# Shaping a nanobody against a Streptomyces RCK C-terminal domain-containing protein

A proline near the start of a helix, flanked by a leucine and a glutamate, was the landmark of this binding site, where nonpolar surface lay close to acidic side chains. The target was an RCK C-terminal domain-containing protein from Streptomyces, possibly a single domain of it, and the binder was a nanobody. All structures and binding effects here were computed, and only experiments could confirm them.

Target sequence: MRLEVQVASGAGNLRSLQGWLRSDPQVRRSATVEVRGSSPRPGEMGTALDVLQLVTGNGWSAASFVLALVAWRQTRPQRPRVEIRRGDTVIILTDCLPEEIERATRALDADEGGEEEQAQ

Starting nanobody: QVQLVESGGGLVQAGGSLRLSCAASGFTSSYSIEGWYRQAPGKEREFVAAIYRIGGGTYYADSVKGRFTISRDNAKNTVYLQMNSLKPEDTAVYYCAVWDFSPGPGGRVRRYWGQGTQVTVSS

Modelled complex:
């Protein structure tokens, strides 16, 4: 699985996100997290933007990374806009309520399983 | 297994205050999101407030913003909802909820609900 993440407000946020993801033992053991430059997309102001690439092996779910991204975003003073890409699928995280997170992970990862249990 | 035990509901006059508690036992991941939903008679369950375990970010429904405050005590694994300036339209069964996200291979989303606590606001 390969995900690409862009974050508003520049390279400082991406470096912070990279460190955040690399500090998680599950991510550190089974994923590669790199920051790379990218070409401007169609319709943008022509500014090259740094992109965080996350590459992982088989059996990983997008839920793991969306959750880590959301948790990281909650530590930022301004809650910067986060854009997640997987192939042609693009998700923009806005309010990050649980329902939005579930929809985003479903859109990004066909292999992800979800489970609901009642507390007893 | 996660178990959620709500407390603090009851009858209160309009303008009054209540504090709801939700004590969680069992395993929750560091990526959990904890919150409160409510359901009035004849209506669908609606979002009230949520708090992220990491970072402590909070979110509120517009109808409660400025009146309700969600908080968390990490040592007690307990989430609180302080409800001030209560109105008759706040009358509902309030449910504690936890979204527990397990990262890694075979990662899972688990959703847990409490049994609910009644809040009744009289005029």
């Amino acid at each position: 699985m390969r995900l690409e993440v862009q974050v508003a407000s520049g390279a400082g946020n991406l470096r912070s996100l990279q460190g955040w993801l690399r500090s998680d033992p599950q991510v550190r053991r089974s994923a590669t997290v790199e920051v790379r430059g990218s070409s401007p997309r169609p319709g943008e102001m022509g500014t090259a933007l740094d992109v965080l690439q996350l590459v992982t092996g088989n059996g990983w779910s997008a839920a793991s990374f969306v959750l880590a991204l959301v948790a990281w975003r909650q530590t930022r003073p301004q809650r910067p806009r986060v854009e997640i890409r997987r192939g042609d699928t693009v998700i923009i995280l806005t309010d990050c309520l649980p329902e939005e997170i579930e929809r985003a992970t479903r859109a990004l990862d066909a292999d992800e399983g979800g489970e609901e249990e009642q507390a007893q | 297994q996660v178990q959620l035990v709500e407390s603090g509901g009851g009858l209160v006059q309009a303008g009054g205050s209540l504090r709801l508690s939700c004590a969680a036992s069992g395993f929750t991941s560091s990526y959990s999101i904890e919150g409160w939903y409510r359901q009035a008679p004849g209506k669908e369950r609606e979002f009230v407030a949520a708090i992220y375990r990491i970072g402590g970010g909070t979110y509120y429904a517009d109808s409660v913003k400025g009146r309700f405050t969600i908080s968390r005590d990490n040592a007690k694994n307990t989430v609180y909802l302080q409800m001030n300036s209560l109105k008759p339209e706040d009358t509902a069964v309030y449910y504690c909820a936890v979204w527990d996200f397990s990262p890694g291979p075979g990662g899972r989303v688990r959703r847990y609900w409490g049994q609910g606590t009644q809040v009744t606001v009289s005029s």

Residues were numbered sequentially along each chain, without an antibody numbering scheme. The nanobody met the target through its binding loops, CDR1, CDR2 and CDR3, and parts of its framework. Each mutant was compared with the baseline, the best design up to that point.

## Arginine 111 to methionine

Replacing arginine 111 with methionine in CDR3 decreased predicted affinity. The arginine had formed a salt bridge with target Glu102, rested against target Glu116, and made backbone hydrogen bonds with target Glu115 and Glu117. The mutant could not be placed reliably, so its contacts were unknown. Methionine offered length without charge, probably a poor match for such acidic surroundings.

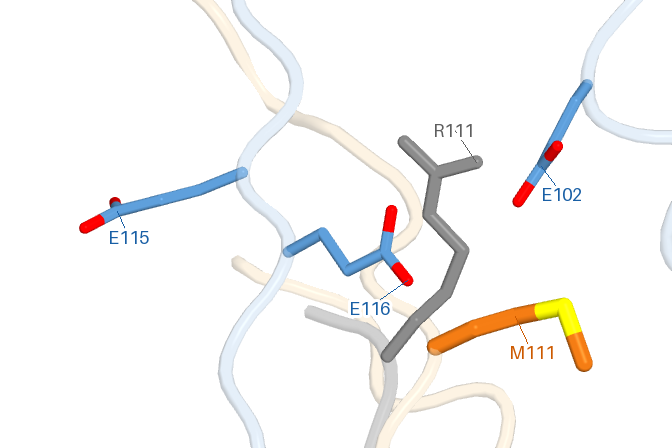
Arginine 111 (gray) to methionine (orange), overlaid on the baseline pose, with target Glu102, Glu115 and Glu116 (blue). Only one of the repeated predictions is pictured each time, with dashes for its possible hydrogen bonds; only those that persist from model to model count as bonds in the text.

## Isoleucine 33 to arginine

The CDR1 mutant isoleucine 33 to arginine underperformed in silico. Ile33 had lain against the ring of the landmark proline, target Pro98. No trustworthy complex emerged with arginine, but a long, charged side chain plausibly fitted this nonpolar contact badly.

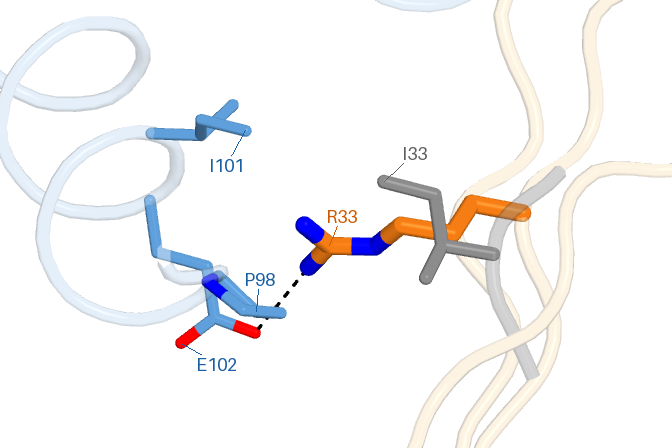
Isoleucine 33 to arginine, beside target Pro98, Ile101 and Glu102.

## Isoleucine 54 to arginine

With isoleucine 54 changed to arginine in CDR2, predicted binding was stronger. Isoleucine had touched target Ala71, whereas arginine lay against target Leu67 and formed a salt bridge with target Asp24. Its hydrocarbon stem apparently supplied a nonpolar contact while its tip reached an opposite charge. Arg54 was carried forward in the baseline.

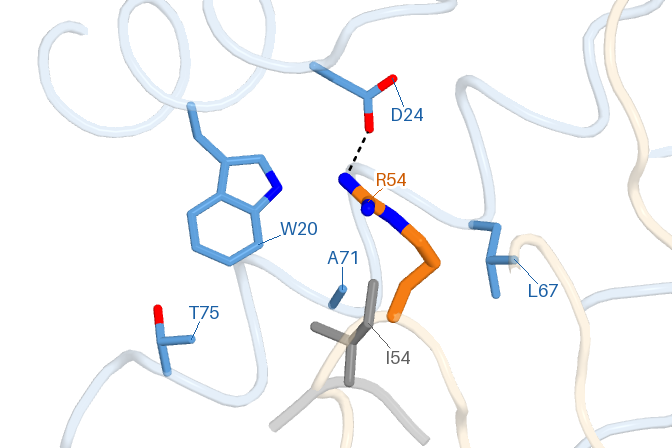
Isoleucine 54 to arginine, with target Trp20, Asp24, Leu67 and Ala71.

## Phenylalanine 101 to tyrosine

Phenylalanine 101 to tyrosine, in CDR3, was predicted to be severely damaging. The phenyl ring had nestled among target Ala63, Leu67, Ile101 and Glu102, spanning two helices. The mutant had no dependable binding geometry. One possible reason was the cost of burying a hydroxyl group in a largely nonpolar space.

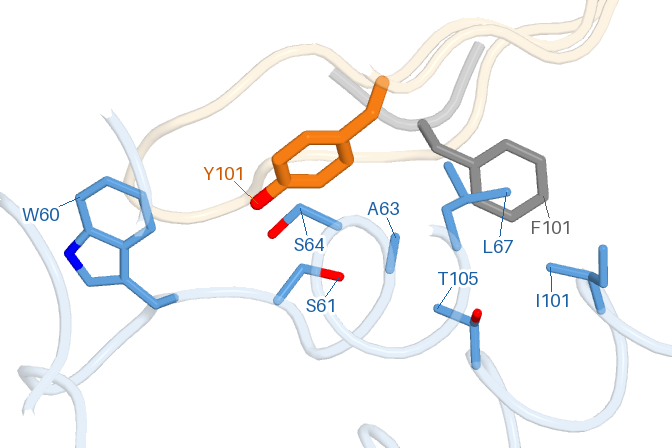
Phenylalanine 101 to tyrosine, among target Ala63, Ser64, Leu67 and Ile101.

## Tyrosine 59 to asparagine

Changing tyrosine 59 to asparagine in CDR2 increased predicted affinity. In the baseline, the tyrosine had leaned on target Leu97; asparagine instead hydrogen-bonded to the backbone of target Asp95. A short amide seemed well suited to this target loop, whose backbone groups were available as partners. Asn59 joined Arg54 in the baseline.

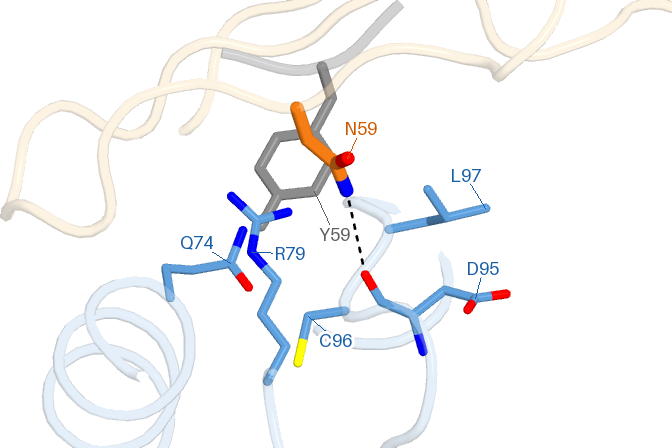
Tyrosine 59 to asparagine, near target Arg79, Asp95 and Leu97.

## Tyrosine 52 to aspartate

Predicted binding was weaker for the CDR2 replacement tyrosine 52 to aspartate. Tyrosine had done two jobs, covering target Val70 and Ile101 and hydrogen-bonding to the backbone of target Cys96. Aspartate only grazed target Ala71, and was probably too short and too polar to take over either job.

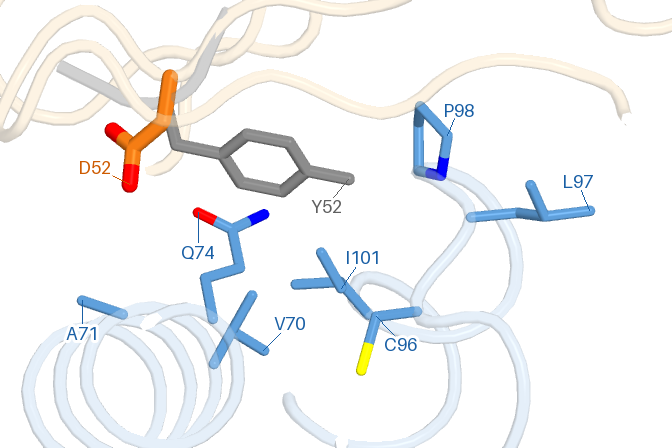
Tyrosine 52 to aspartate, with target Val70, Ala71, Cys96 and Ile101.

## Tyrosine 52 to asparagine

Tyrosine 52 to asparagine underperformed in silico by a wide margin. Its position on the target was too uncertain for contacts to be read. Since a neutral side chain also lost, the missing ring and reach were a likelier shared cause than charge. Why asparagine fared worse than aspartate remained unexplained.

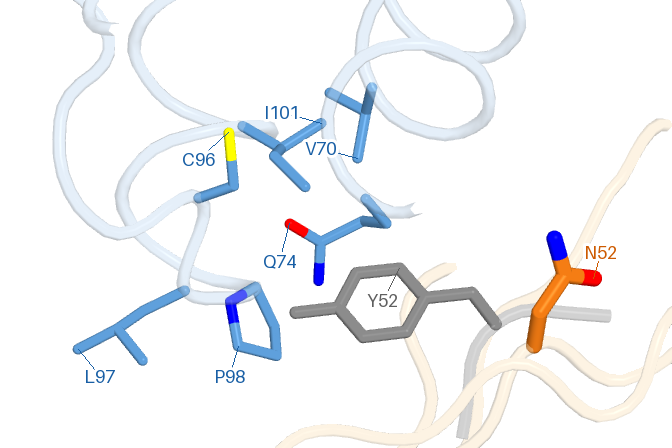
Tyrosine 52 to asparagine, superimposed on the baseline pose near target Val70, Cys96 and Ile101.

## Alanine 50 to asparagine

Predicted affinity decreased sharply when alanine 50 was changed to asparagine in CDR2. The alanine methyl had sat against target Pro98, while asparagine merely brushed that proline and target Leu97. Nearby, binder Phe47 left the proline, binder Tyr37 lost its hydrogen bond to target Glu99, and binder Asn59 switched from target Asp95 to Arg79. The larger, polar group may have pried apart a closely fitted patch.

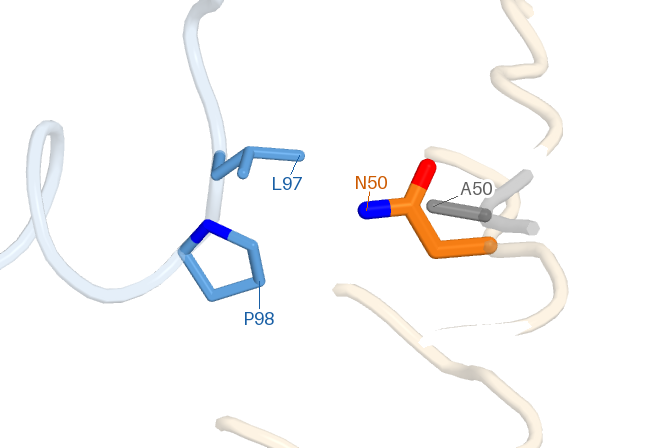
Alanine 50 to asparagine, next to target Leu97 and Pro98.

## Proline 103 to glycine

The CDR3 mutant proline 103 to glycine outperformed the baseline in silico. Proline had scarcely reached target Gln26, but glycine hydrogen-bonded to it through its backbone. Further hydrogen bonds linked binder Tyr31 to the backbone of that glutamine, the backbones of binder Phe101 and target Ser64, and the backbone of binder Thr58 to target Arg79. Binder Ile33 and Tyr52 lost touch with target Ile101.

Removing the proline ring freed a backbone NH and allowed new backbone angles, which perhaps let the loop settle more favorably. The baseline now carried Arg54, Asn59 and Gly103.

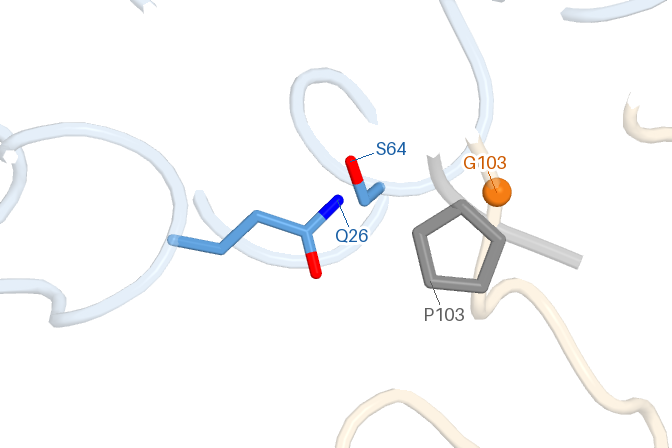
Proline 103 to glycine, beside target Gln26 and Ser64.

## Glycine 107 to alanine

Glycine 107 to alanine, also in CDR3, gave weaker predicted binding. Both residues made only marginal contact, glycine with target Ser61 and alanine with target Asp109. However, the nanobody shifted, and its Tyr31 lost hydrogen bonds to target Asp24 and Gln26. The methyl group may have acted indirectly, by restricting the shape of the loop.

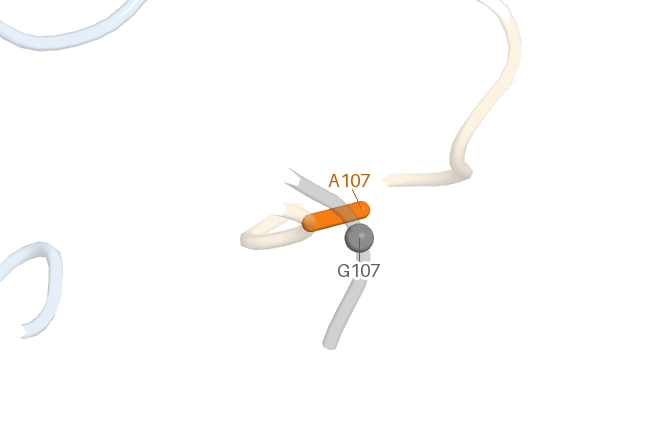
Glycine 107 to alanine, with the baseline laid onto the mutant's pose and no target residue near enough to draw.

## Phenylalanine 101 to tyrosine, alongside Asn59 and Gly103

On the updated baseline, phenylalanine 101 to tyrosine greatly decreased predicted affinity. Tyrosine touched target Ala63, Ser64 and Leu67, but lacked phenylalanine's contacts with target Ile101 and Glu102 and its backbone hydrogen bond to target Ser64. The nanobody moved, its Ile33 leaving target Pro98 as its Arg54 reached target Trp20. Large losses in both backgrounds suggested that the hydroxyl itself was hard to accommodate.

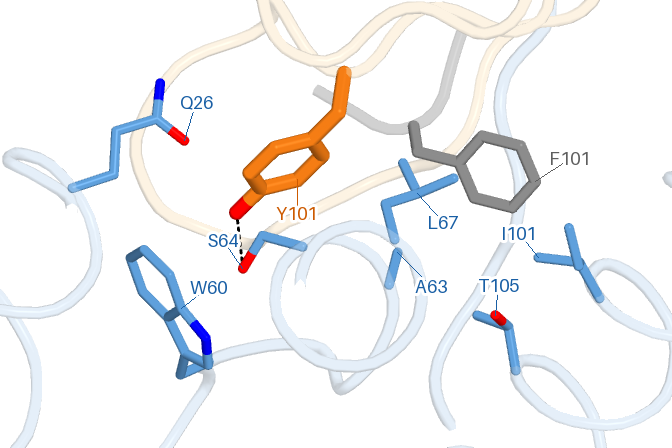
Phenylalanine 101 to tyrosine, with target Gln26, Ala63, Ser64, Leu67 and Ile101.

## Tyrosine 52 to tryptophan

The replacement of tyrosine 52 with tryptophan was predicted to be highly damaging. Tryptophan kept the contact with target Val70 and traded target Gln74 for Ile101, but made no hydrogen bond to target Cys96. Binder Thr58 also lost its bond to target Arg79. Aromatic bulk alone thus seemed insufficient: like aspartate and asparagine, tryptophan lacked a hydroxyl held at the end of a ring.

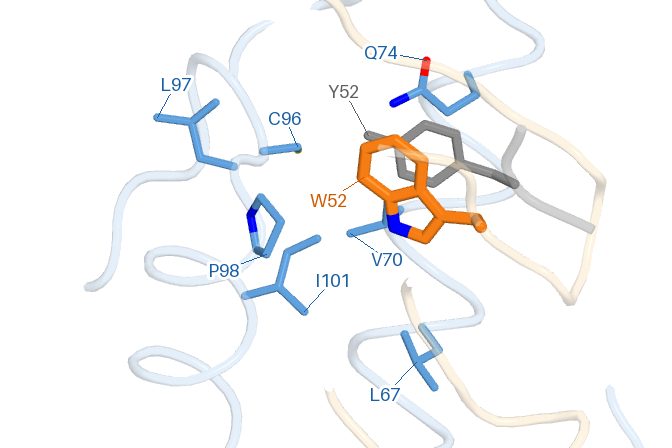
Tyrosine 52 to tryptophan, among target Val70, Gln74, Cys96 and Ile101.

## Tryptophan 99 to glutamine

Predicted binding became much weaker with tryptophan 99 changed to glutamine in CDR3. Glutamine preserved the contact with target Pro98 and the hydrogen bond to target Glu102, but no longer lay against target Glu99. Binder Phe101 lost its backbone bond to target Ser64, and a new salt bridge from binder Arg111 to target Glu99 did not compensate. The broad, rigid indole probably provided surface coverage and loop support that a flexible amide could not.

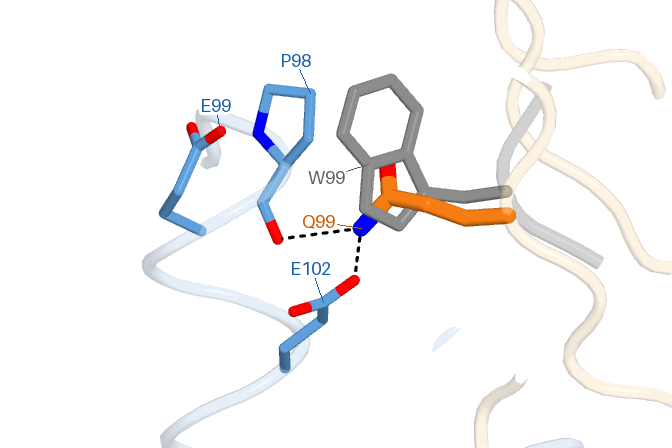
Tryptophan 99 to glutamine, against target Pro98, Glu99 and Glu102.

## Phenylalanine 101 to tryptophan

Phenylalanine 101 to tryptophan underperformed in silico. The larger ring still met target Ala63, Leu67 and Ile101, but the contact with target Glu102 and the backbone bond to target Ser64 disappeared. Binder Tyr31, Ile33 and Trp99 also lost contacts, suggesting that the extra bulk disturbed the surrounding fit.

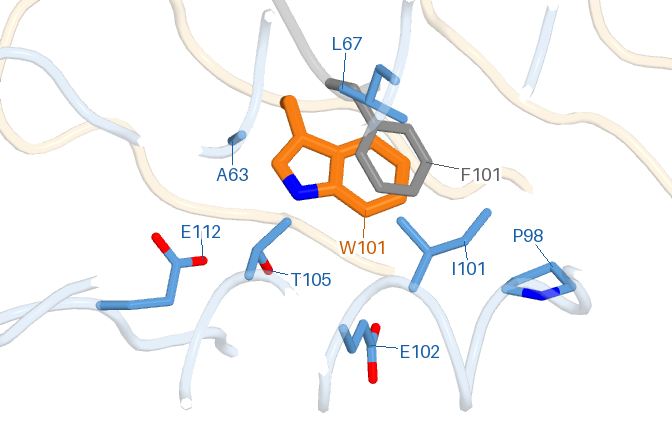
Phenylalanine 101 to tryptophan, near target Ala63, Leu67, Ile101 and Glu102.

## Phenylalanine 101 to glycine

Changing phenylalanine 101 to glycine decreased predicted affinity. Without a ring, the residue only skimmed target Ser64 and Leu67. The nanobody repositioned, and its Tyr31 and Ile33 parted from target Gln26 and Pro98, respectively. Phenylalanine appeared to match this space best in size and polarity, although the contacts did not establish why removing the ring cost less than adding a hydroxyl.

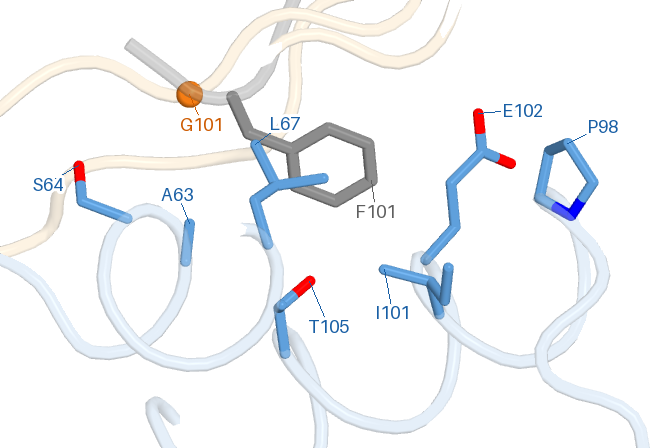
Phenylalanine 101 to glycine, with target Ser64, Leu67, Pro98 and Ile101.

## The resulting design

The best design combined isoleucine 54 to arginine, tyrosine 59 to asparagine and proline 103 to glycine. It far outperformed the starting nanobody in silico, and its interface was modelled with confidence.

Final nanobody: QVQLVESGGGLVQAGGSLRLSCAASGFTSSYSIEGWYRQAPGKEREFVAAIYRRGGGTNYADSVKGRFTISRDNAKNTVYLQMNSLKPEDTAVYYCAVWDFSGGPGGRVRRYWGQGTQVTVSS

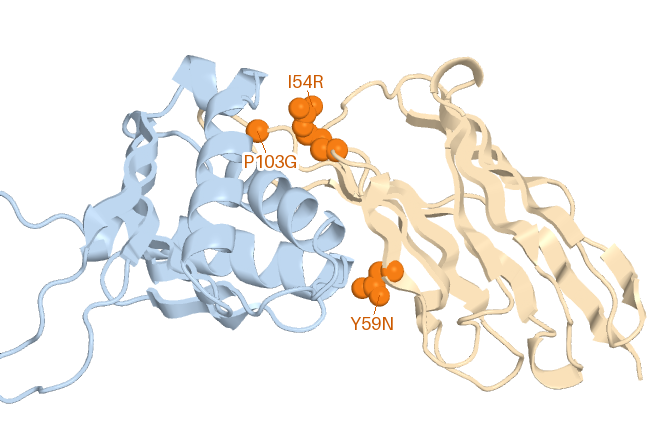
The final complex, with the target pale blue, the nanobody pale orange and the replacements Arg54, Asn59 and Gly103 as orange spheres.

## What the predictions favored for this target

The predictions favored an aromatic core on the binder: Phe101 between target Leu67 and Ile101, Trp99 over target Pro98 and bonded to target Glu102, and Tyr52 covering target Val70 while reaching the backbone of target Cys96. Beside the target's proline, the nonpolar binder residues Ile33 and Ala50 were preferred to the larger, polar alternatives tried.

Around that core, they favored arginines at binder positions 54 and 111, facing target Asp24 and Glu102, a short amide at 59 for the backbone of target Asp95, and glycines at 103 and 107 in CDR3. The changes to avoid, by these predictions, were exchanging the core aromatics even for close relatives, crowding target Pro98 with polar groups, removing the charge at binder position 111, and restricting the glycine-rich stretch of CDR3.